# Side-chain changes in a nanobody against a fimbrial protein

The target is a fimbrial protein from Enterobacterales, or possibly one domain of it. The site is mostly beta strand, with a short adjoining loop.

Target sequence: MSTNYVIQPLETVTVWDDAEPIIPTVSKSVIVTNNGETKLEVVNYWAPPSHVFYPDTTYWVEPNDTIIVQAPERSFYYYRVNVTNSDDTKVGAAIVEILD

Starting nanobody: EVQLVESGGGLVQPGGSLTLSCAASGFTYSPLIMAWYRQAPGKKRELVAGIIITGITNYMDSVKGRFTISRDNAKNSVYLQMNSLRAEDTAVYYCATSTSNYSASLNKEESYDLWGQGTLVTVSS

Computed backbone of the complex, before any changes:
Amino acid sequence: MSTNYVIQPLETVTVWDDAEPIIPTVSKSVIVTNNGETKLEVVNYWAPPSHVFYPDTTYWVEPNDTIIVQAPERSFYYYRVNVTNSDDTKVGAAIVEILD
Amino acid sequence: EVQLVESGGGLVQPGGSLTLSCAASGFTYSPLIMAWYRQAPGKKRELVAGIIITGITNYMDSVKGRFTISRDNAKNSVYLQMNSLRAEDTAVYYCATSTSNYSASLNKEESYDLWGQGTLVTVSS
Repeated sequence: MSTNYVIQPLETVTVWDDAEPIIPTVSKSVIVTNNGETKLEVVNYWAPPSHVFYPDTTYWVEPNDTIIVQAPERSFYYYRVNVTNSDDTKVGAAIVEILD
Repeated sequence: EVQLVESGGGLVQPGGSLTLSCAASGFTYSPLIMAWYRQAPGKKRELVAGIIITGITNYMDSVKGRFTISRDNAKNSVYLQMNSLRAEDTAVYYCATSTSNYSASLNKEESYDLWGQGTLVTVSS
């Protein structure tokens, strides 16, 4: 199942947001396809119970490329994947799928 | 031990068709990405088509509309249907996959760490 995003210039959207507040666990892989004309930045984040998010890794996705973002091997309570359109004038687009 | 074995290459006339097959063995799971690359004599290896486990595909521009990549996740196999073949399609075709990569890009060669031996496709009159 996939979700289509239209991402305004310099806009950031959260495409995956996983919360395990009782038992920390490993989250799911996130597939990001850049079907637009702009370069996309994908950053995954984790947070302890305090809800303070820390960036893990930054990925760059060129137009017409697909990347698979796996959660890091560490345990965490919260996990988030954001996609940012890095272009300051052109609209970006992404198709996002969560891999069970 | 994991490995990829290509088959289906051969000699074909221009305008003809071939189906390439790649069988992945030794995997306990379906690979997340699989691709076909090709290398003509004296040229750099280039991505022909890629496919992810969910069926999302990408193709190089010169093969769009002529080639179709597909996969059978139950068999861990990937296929390349090649139609309307041209002399410039002559190359050794390689199947490739990633065994472990947290930032696996479908289009970037460095995402692929396991490669088959290759199967020769010759398009000649």

Numbering runs sequentially along each chain, without an antibody scheme. The structures and binding effects are all predictions, so experiments might show something different.

At the start, the binder's CDR3 lies along a target strand, with Tyr102, Ala104 and Leu106 pairing backbone to backbone with target Gln70, Ile68 and Thr66. CDR1 and CDR2 add side-chain contacts. Each candidate modifies the working design, meaning the best so far.

## Asn58 to Leu and Lys108 to Ile

Let's talk about Asn58 to Leu together with Lys108 to Ile. The pair is predicted to hurt binding. In the binder, Asn58 hydrogen-bonds to the backbone of target Asn64, while Lys108 grazes target Trp60 and Asp65. Both replacements remove polar groups, but the variant cannot be placed reliably, and neither change can be blamed alone.

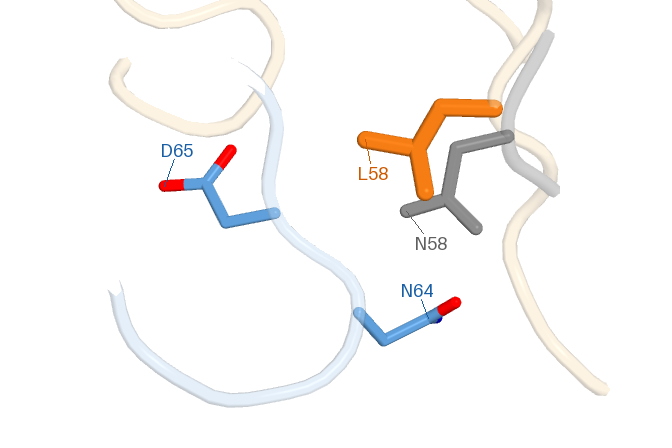
Asn58 to Leu, with the old side chain gray, the new one orange, and target Asn64 and Asp65 blue. In every panel, a dashed line is a polar contact in that particular model; some don't hold up in repeat predictions, and the text doesn't count them.

## Asn107 to Leu

In the Asn107 to Leu variant, predicted recognition of the target is poorer than in the working design. Binder Asn107 hydrogen-bonds to the backbone of target Asn64, rests against target Asp65, and bonds to that aspartate through its own backbone. Leucine gives no dependable pose, plausibly because it has similar bulk without the amide.

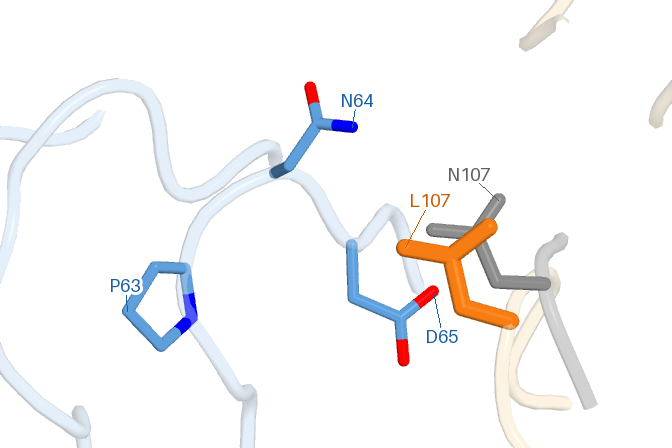
Asn107 to Leu beside target Pro63, Asn64 and Asp65.

## Leu32 to Arg

For Leu32 to Arg, the predicted effect on binding is strongly favorable. This CDR1 leucine lies against target Ile68. Arginine keeps that contact and adds hydrogen bonds to target Ser29 and Gln70, suggesting that its long stem and polar tip suit a greasy spot with polar neighbors. Binder Ser103 also gains hydrogen bonds to target Tyr59 and the Gln70 backbone. Arg32 joins the working design.

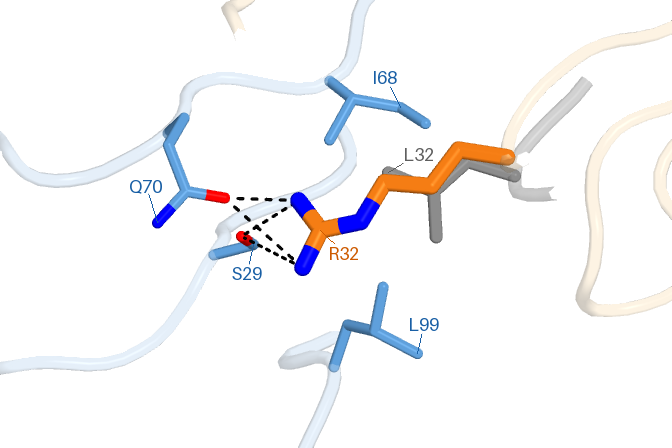
Leu32 to Arg among target Ser29, Ile68, Gln70 and Leu99.

## Ser105 to Asp

Take Ser105 to Asp, which is expected to hurt binding badly. The CDR3 serine hydrogen-bonds to target Asp65. Aspartate would replace that donor with a negative charge facing another, which may be why no convincing complex emerges.

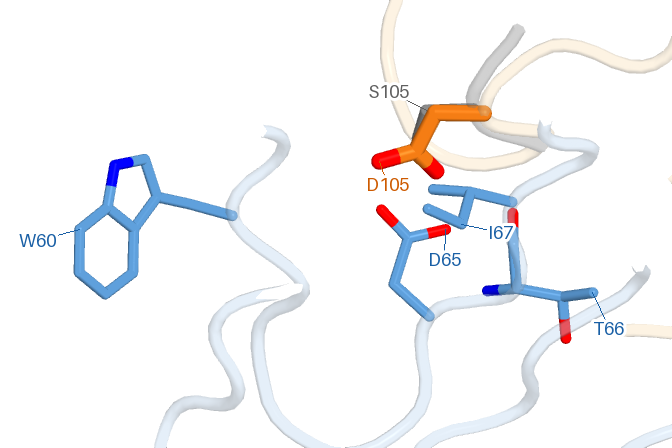
Ser105 to Asp, laid onto the earlier pose near target Trp60, Asp65, Thr66 and Ile67.

## Leu106 to Asn

With Leu106 to Asn, modelled recognition is far poorer than in the working design. Binder Leu106 meets target Thr66 through both backbone pairing and packing. The variant's placement is uncertain. Since asparagine could make the same backbone bond, losing the nonpolar side chain is the likelier problem.

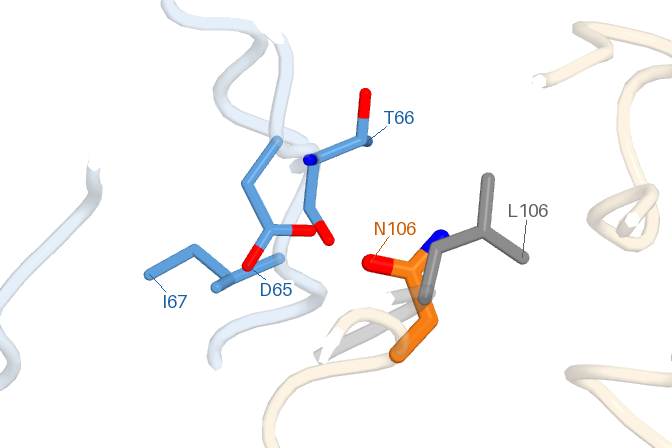
Leu106 to Asn, overlaid on the earlier pose with target Asp65, Thr66 and Ile67.

## Ile56 to Val and Ser103 to Ile

Ile56 to Val and Ser103 to Ile are evaluated together, and the computed call is strongly unfavorable. Ile56 in CDR2 only brushes target Ile31, Thr33, Thr66 and Glu97. Binder Ser103 sits against target Tyr59 and hydrogen-bonds to it and the target's Gln70 backbone. Isoleucine lacks serine's hydroxyl and branches close to the backbone, but with two changes and no trustworthy pose, the cause stays open.

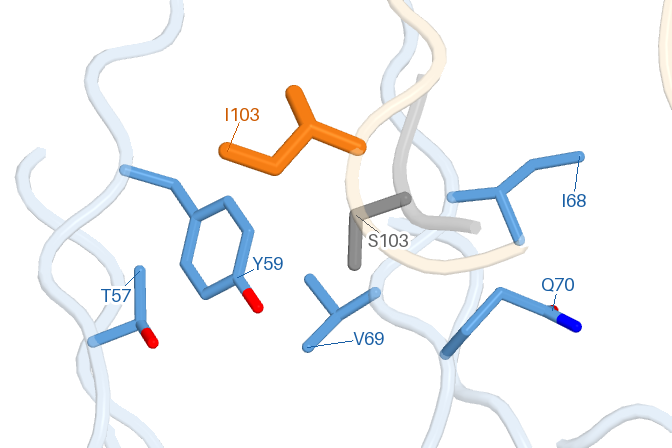
Ser103 to Ile near target Tyr59, Ile68, Val69 and Gln70.

## Asn101 to Ser

Let's look at Asn101 to Ser. It is predicted to weaken binding. Either residue at this CDR3 position only skims target Gln70. Elsewhere, binder Ile52 picks up contact with target Ile31, and binder Ser103 bonds to the backbone of target Ile68, so the contacts don't explain the decline.

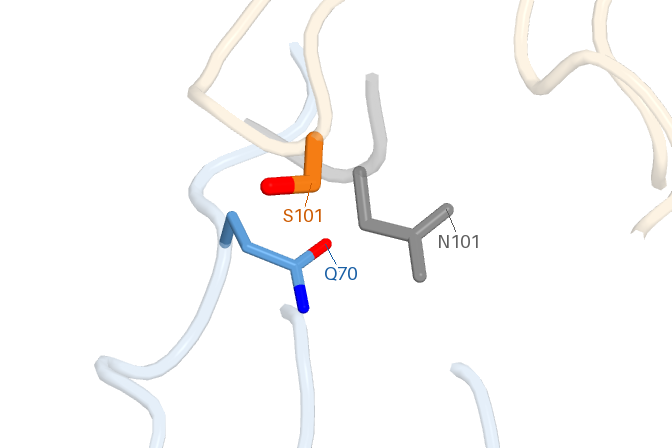
Asn101 to Ser beside target Gln70.

## Ile52 to Thr

In the Ile52 to Thr variant, predicted recognition falls far below the working design's. This CDR2 isoleucine rests against target Thr66 and Ile68. Threonine keeps the branched shape but is smaller and more polar, so it probably covers that patch poorly. No reliable pose is available to check.

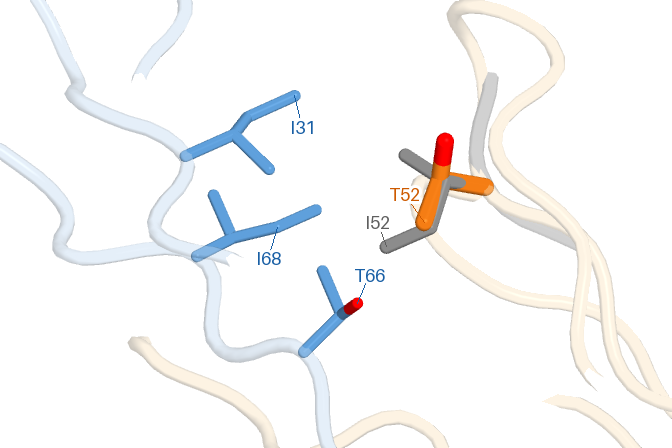
Ile52 to Thr facing target Ile31, Thr66 and Ile68.

## Ser105 to Asn

For Ser105 to Asn, the computed effect on binding is strongly unfavorable. Serine's hydrogen bond to target Asp65 gives way to an unresolved interface. Asparagine is neutral and can donate hydrogen bonds, so charge repulsion cannot explain both this result and the aspartate one. Limited room would fit both.

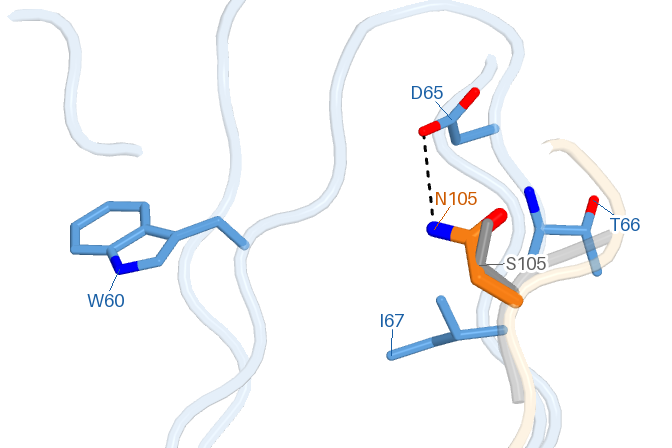
Ser105 to Asn near target Trp60, Asp65, Thr66 and Ile67.

## Asn107 to Pro

Consider Asn107 to Pro, which is predicted to weaken binding sharply. Asparagine bonds to the target's Asn64 backbone through its side chain and to target Asp65 through its main chain. Proline has neither a side-chain amide nor a backbone NH, so it probably forfeits both, though its placement is uncertain.

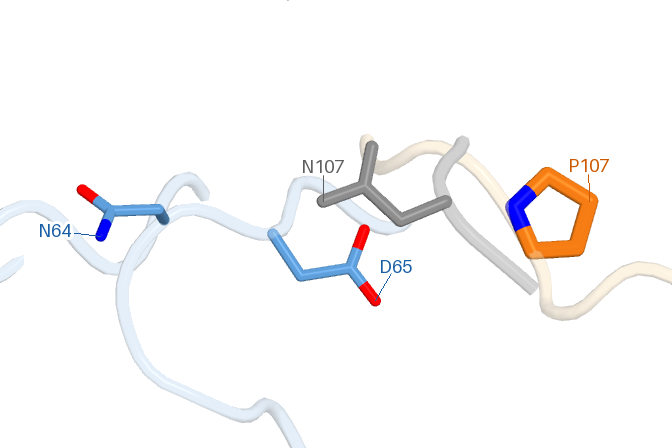
Asn107 to Pro, laid onto the earlier pose beside target Asn64 and Asp65.

## Ser103 to Tyr

In the Ser103 to Tyr variant, predicted recognition improves over the working design. Serine's hydrogen bonds to target Tyr59 and Gln70 disappear, while the new ring lies against target Tyr59 and Ile67. Broader packing appears to outweigh the lost bonds.

Next door, binder Tyr102 recovers its backbone pairing with target Gln70 and contacts target Pro72, although binder Thr54 loses its packing against target Glu97. Tyr103 is carried forward with Arg32.

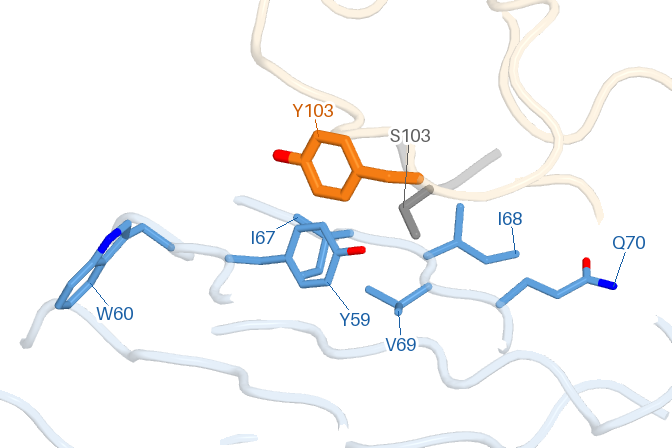
Ser103 to Tyr among target Tyr59, Trp60, Ile67 and Gln70.

## Asn107 to Leu, with Arg32 and Tyr103 in place

Asn107 to Leu is evaluated in this new background, and the predicted call is strongly unfavorable. Asparagine still engages target Asn64 and Asp65, and leucine again yields no credible pose. The gains elsewhere apparently cannot cover for this polar contact.

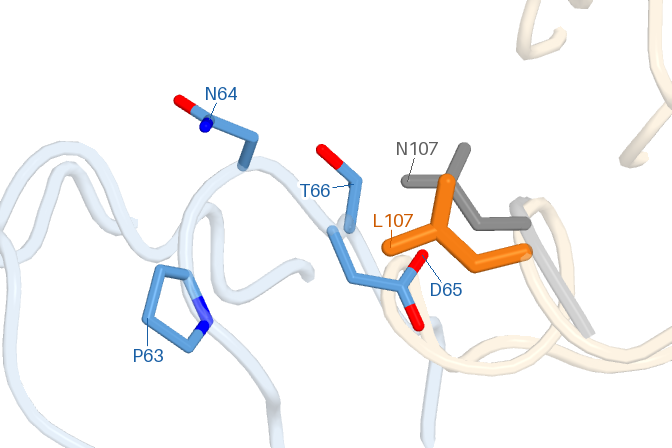
Asn107 to Leu, overlaid on the earlier pose with target Pro63, Asn64, Asp65 and Thr66.

## Asn58 to Ser and Ser100 to Asn

Let's talk about Asn58 to Ser combined with Ser100 to Asn. Together they are predicted to help binding. By now, Asn58 in CDR2 only grazes target Asn64, and serine there makes no lasting contact. Neither residue at CDR3 position 100 holds a target contact either.

Binder Tyr102 gains packing against target Gln70, so the effect may be indirect, but neither change can be credited alone. Both enter the working design.

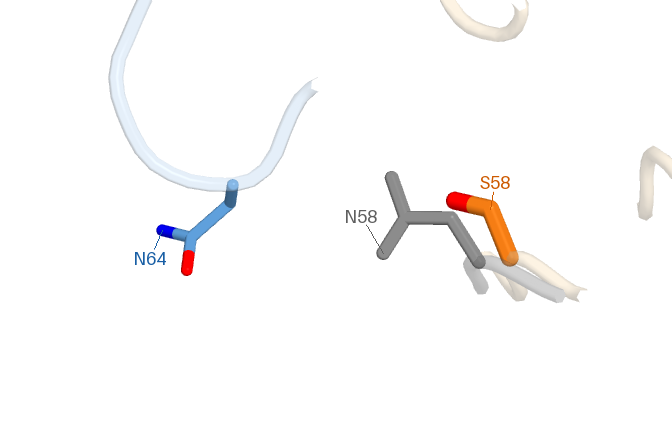
Asn58 to Ser near target Asn64.

## Tyr103 to Val

With Tyr103 to Val, modelled recognition is far poorer than in the working design. Tyrosine spans target Tyr59 and Ile67, whereas valine reaches only Tyr59. Binder Arg32 also loses its bond to target Ser29. Valine offers neither tyrosine's reach nor serine's hydroxyl, a likely drawback that isoleucine would share.

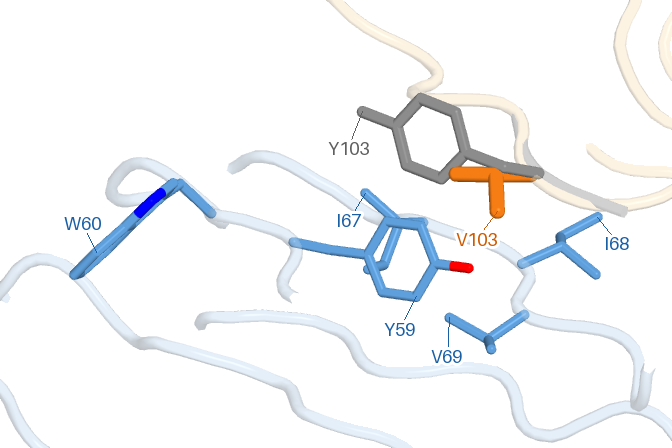
Tyr103 to Val facing target Tyr59, Trp60 and Ile67.

## Leu106 to Val

For Leu106 to Val, the predicted effect on binding is unfavorable. Valine keeps leucine's backbone pairing and packing with target Thr66, and adds a backbone hydrogen bond to target Asp65. These contacts don't account for the loss, though leucine's longer side chain may fit the surface better.

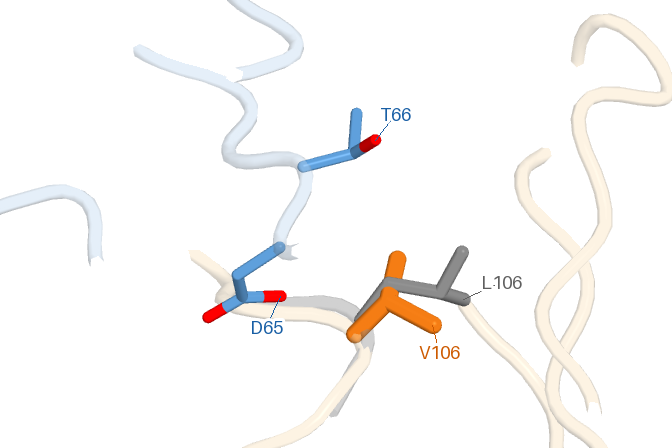
Leu106 to Val beside target Asp65 and Thr66.

## Asn107 to His

Now take Asn107 to His. It is expected to hurt binding severely. Histidine retains asparagine's contacts with target Asn64 and Asp65 and adds a hydrogen bond to Asp65, while binder Ile53 gains contact with target Leu99. Nothing there explains the drop. The position may need asparagine's compact shape as well as its polarity.

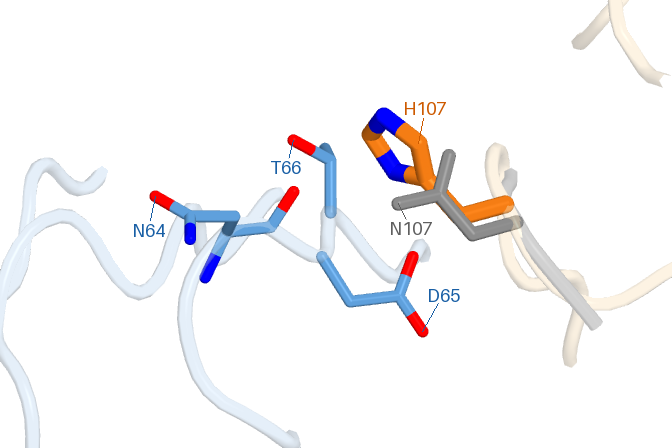
Asn107 to His beside target Asn64, Asp65 and Thr66.

## Asn101 to Thr

In the Asn101 to Thr variant, predicted recognition about equals that of the working design, which stays unchanged. Threonine, like asparagine, only brushes target Gln70. Binder Arg32 loses its bond to target Ser29, suggesting that this bond alone is not decisive.

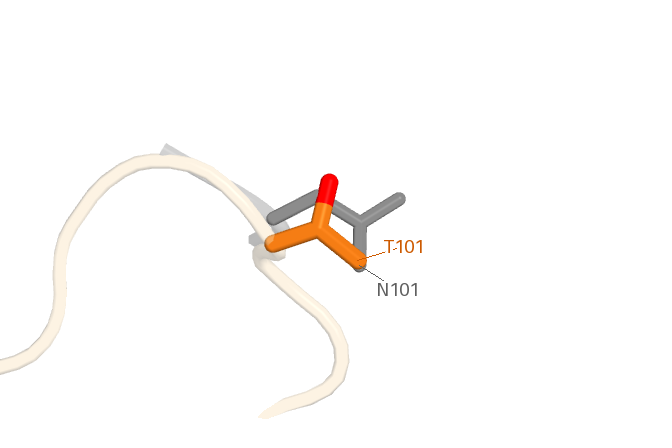
Asn101 to Thr, with no target residue close enough to be drawn.

## Ile56 to Thr and Ala104 to Gly

Ile56 to Thr and Ala104 to Gly are evaluated together, and the computed call is unfavorable. Threonine loses a glancing contact with target Ile31 but keeps those with target Thr33, Thr66 and Glu97. Glycine preserves alanine's backbone pairing with target Ile68, and binder Arg32 again lets go of target Ser29. Glycine could loosen CDR3, but the two changes cannot be separated.

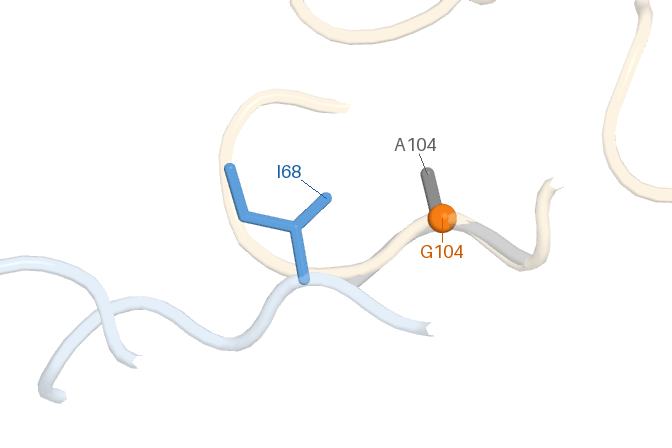
Ala104 to Gly opposite target Ile68.

## Ile52 to Asn

Let's look at Ile52 to Asn. It is predicted to weaken binding greatly. Isoleucine lies against target Thr66 in the working design, while the variant has no dependable placement. Together with the threonine result, this suggests a need for nonpolar bulk here.

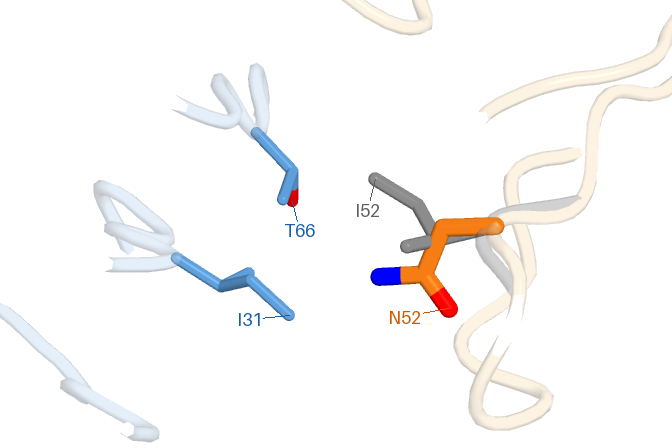
Ile52 to Asn, laid onto the earlier pose near target Ile31 and Thr66.

## The best design of the series

The top candidate carries Leu32 to Arg, Asn58 to Ser, Ser100 to Asn and Ser103 to Tyr. Its predicted binding is far better than the starting design's, and its interface is modelled with confidence.

Final sequence: EVQLVESGGGLVQPGGSLTLSCAASGFTYSPRIMAWYRQAPGKKRELVAGIIITGITSYMDSVKGRFTISRDNAKNSVYLQMNSLRAEDTAVYYCATSTNNYYASLNKEESYDLWGQGTLVTVSS

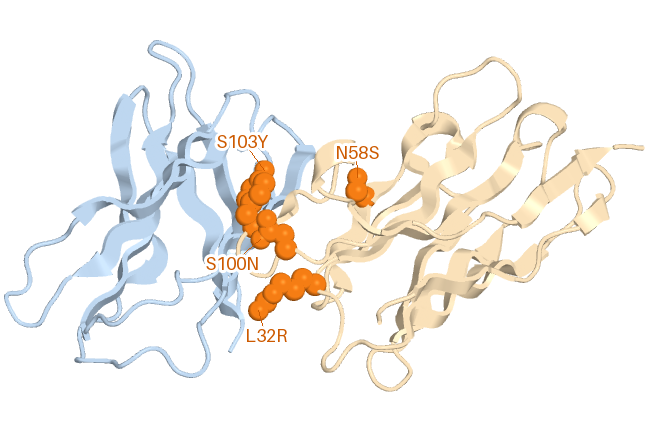
The final complex, with the target pale blue, the binder pale orange, and side chains that differ from the start as orange spheres.

## What this target wants from a binder

The predictions favor a CDR3 that pairs with the target strand through the backbones of binder residues 102, 104 and 106. Along that stretch, Tyr102 also packs against target Gln70, Pro72 and Glu73, and hydrogen-bonds to Glu73. Binder position 103 does best with an aromatic side chain spanning target Tyr59 and Ile67. Around target Asn64 and Asp65, the preference is for compact polar residues, serine at 105 and asparagine at 107, with leucine between them against target Thr66.

Outside CDR3, the predictions favor arginine at 32, which combines packing on target Ile68 with nearby hydrogen bonds, and nonpolar isoleucine at 52. Binder Thr54 rests against target Ile31 and Glu97, though no alternative is tested. Binder Ser58 and Asn100 are supported only as a pair.

The changes to avoid, by these predictions, are polar replacements at 52 or 106, valine at 103 or 106, larger or acidic residues at 105, and leucine, proline or histidine at 107. Extra hydrogen bonds alone are a poor guide: His107 adds one and is predicted to bind far worse, while Tyr103 gives up serine's and is predicted to bind better.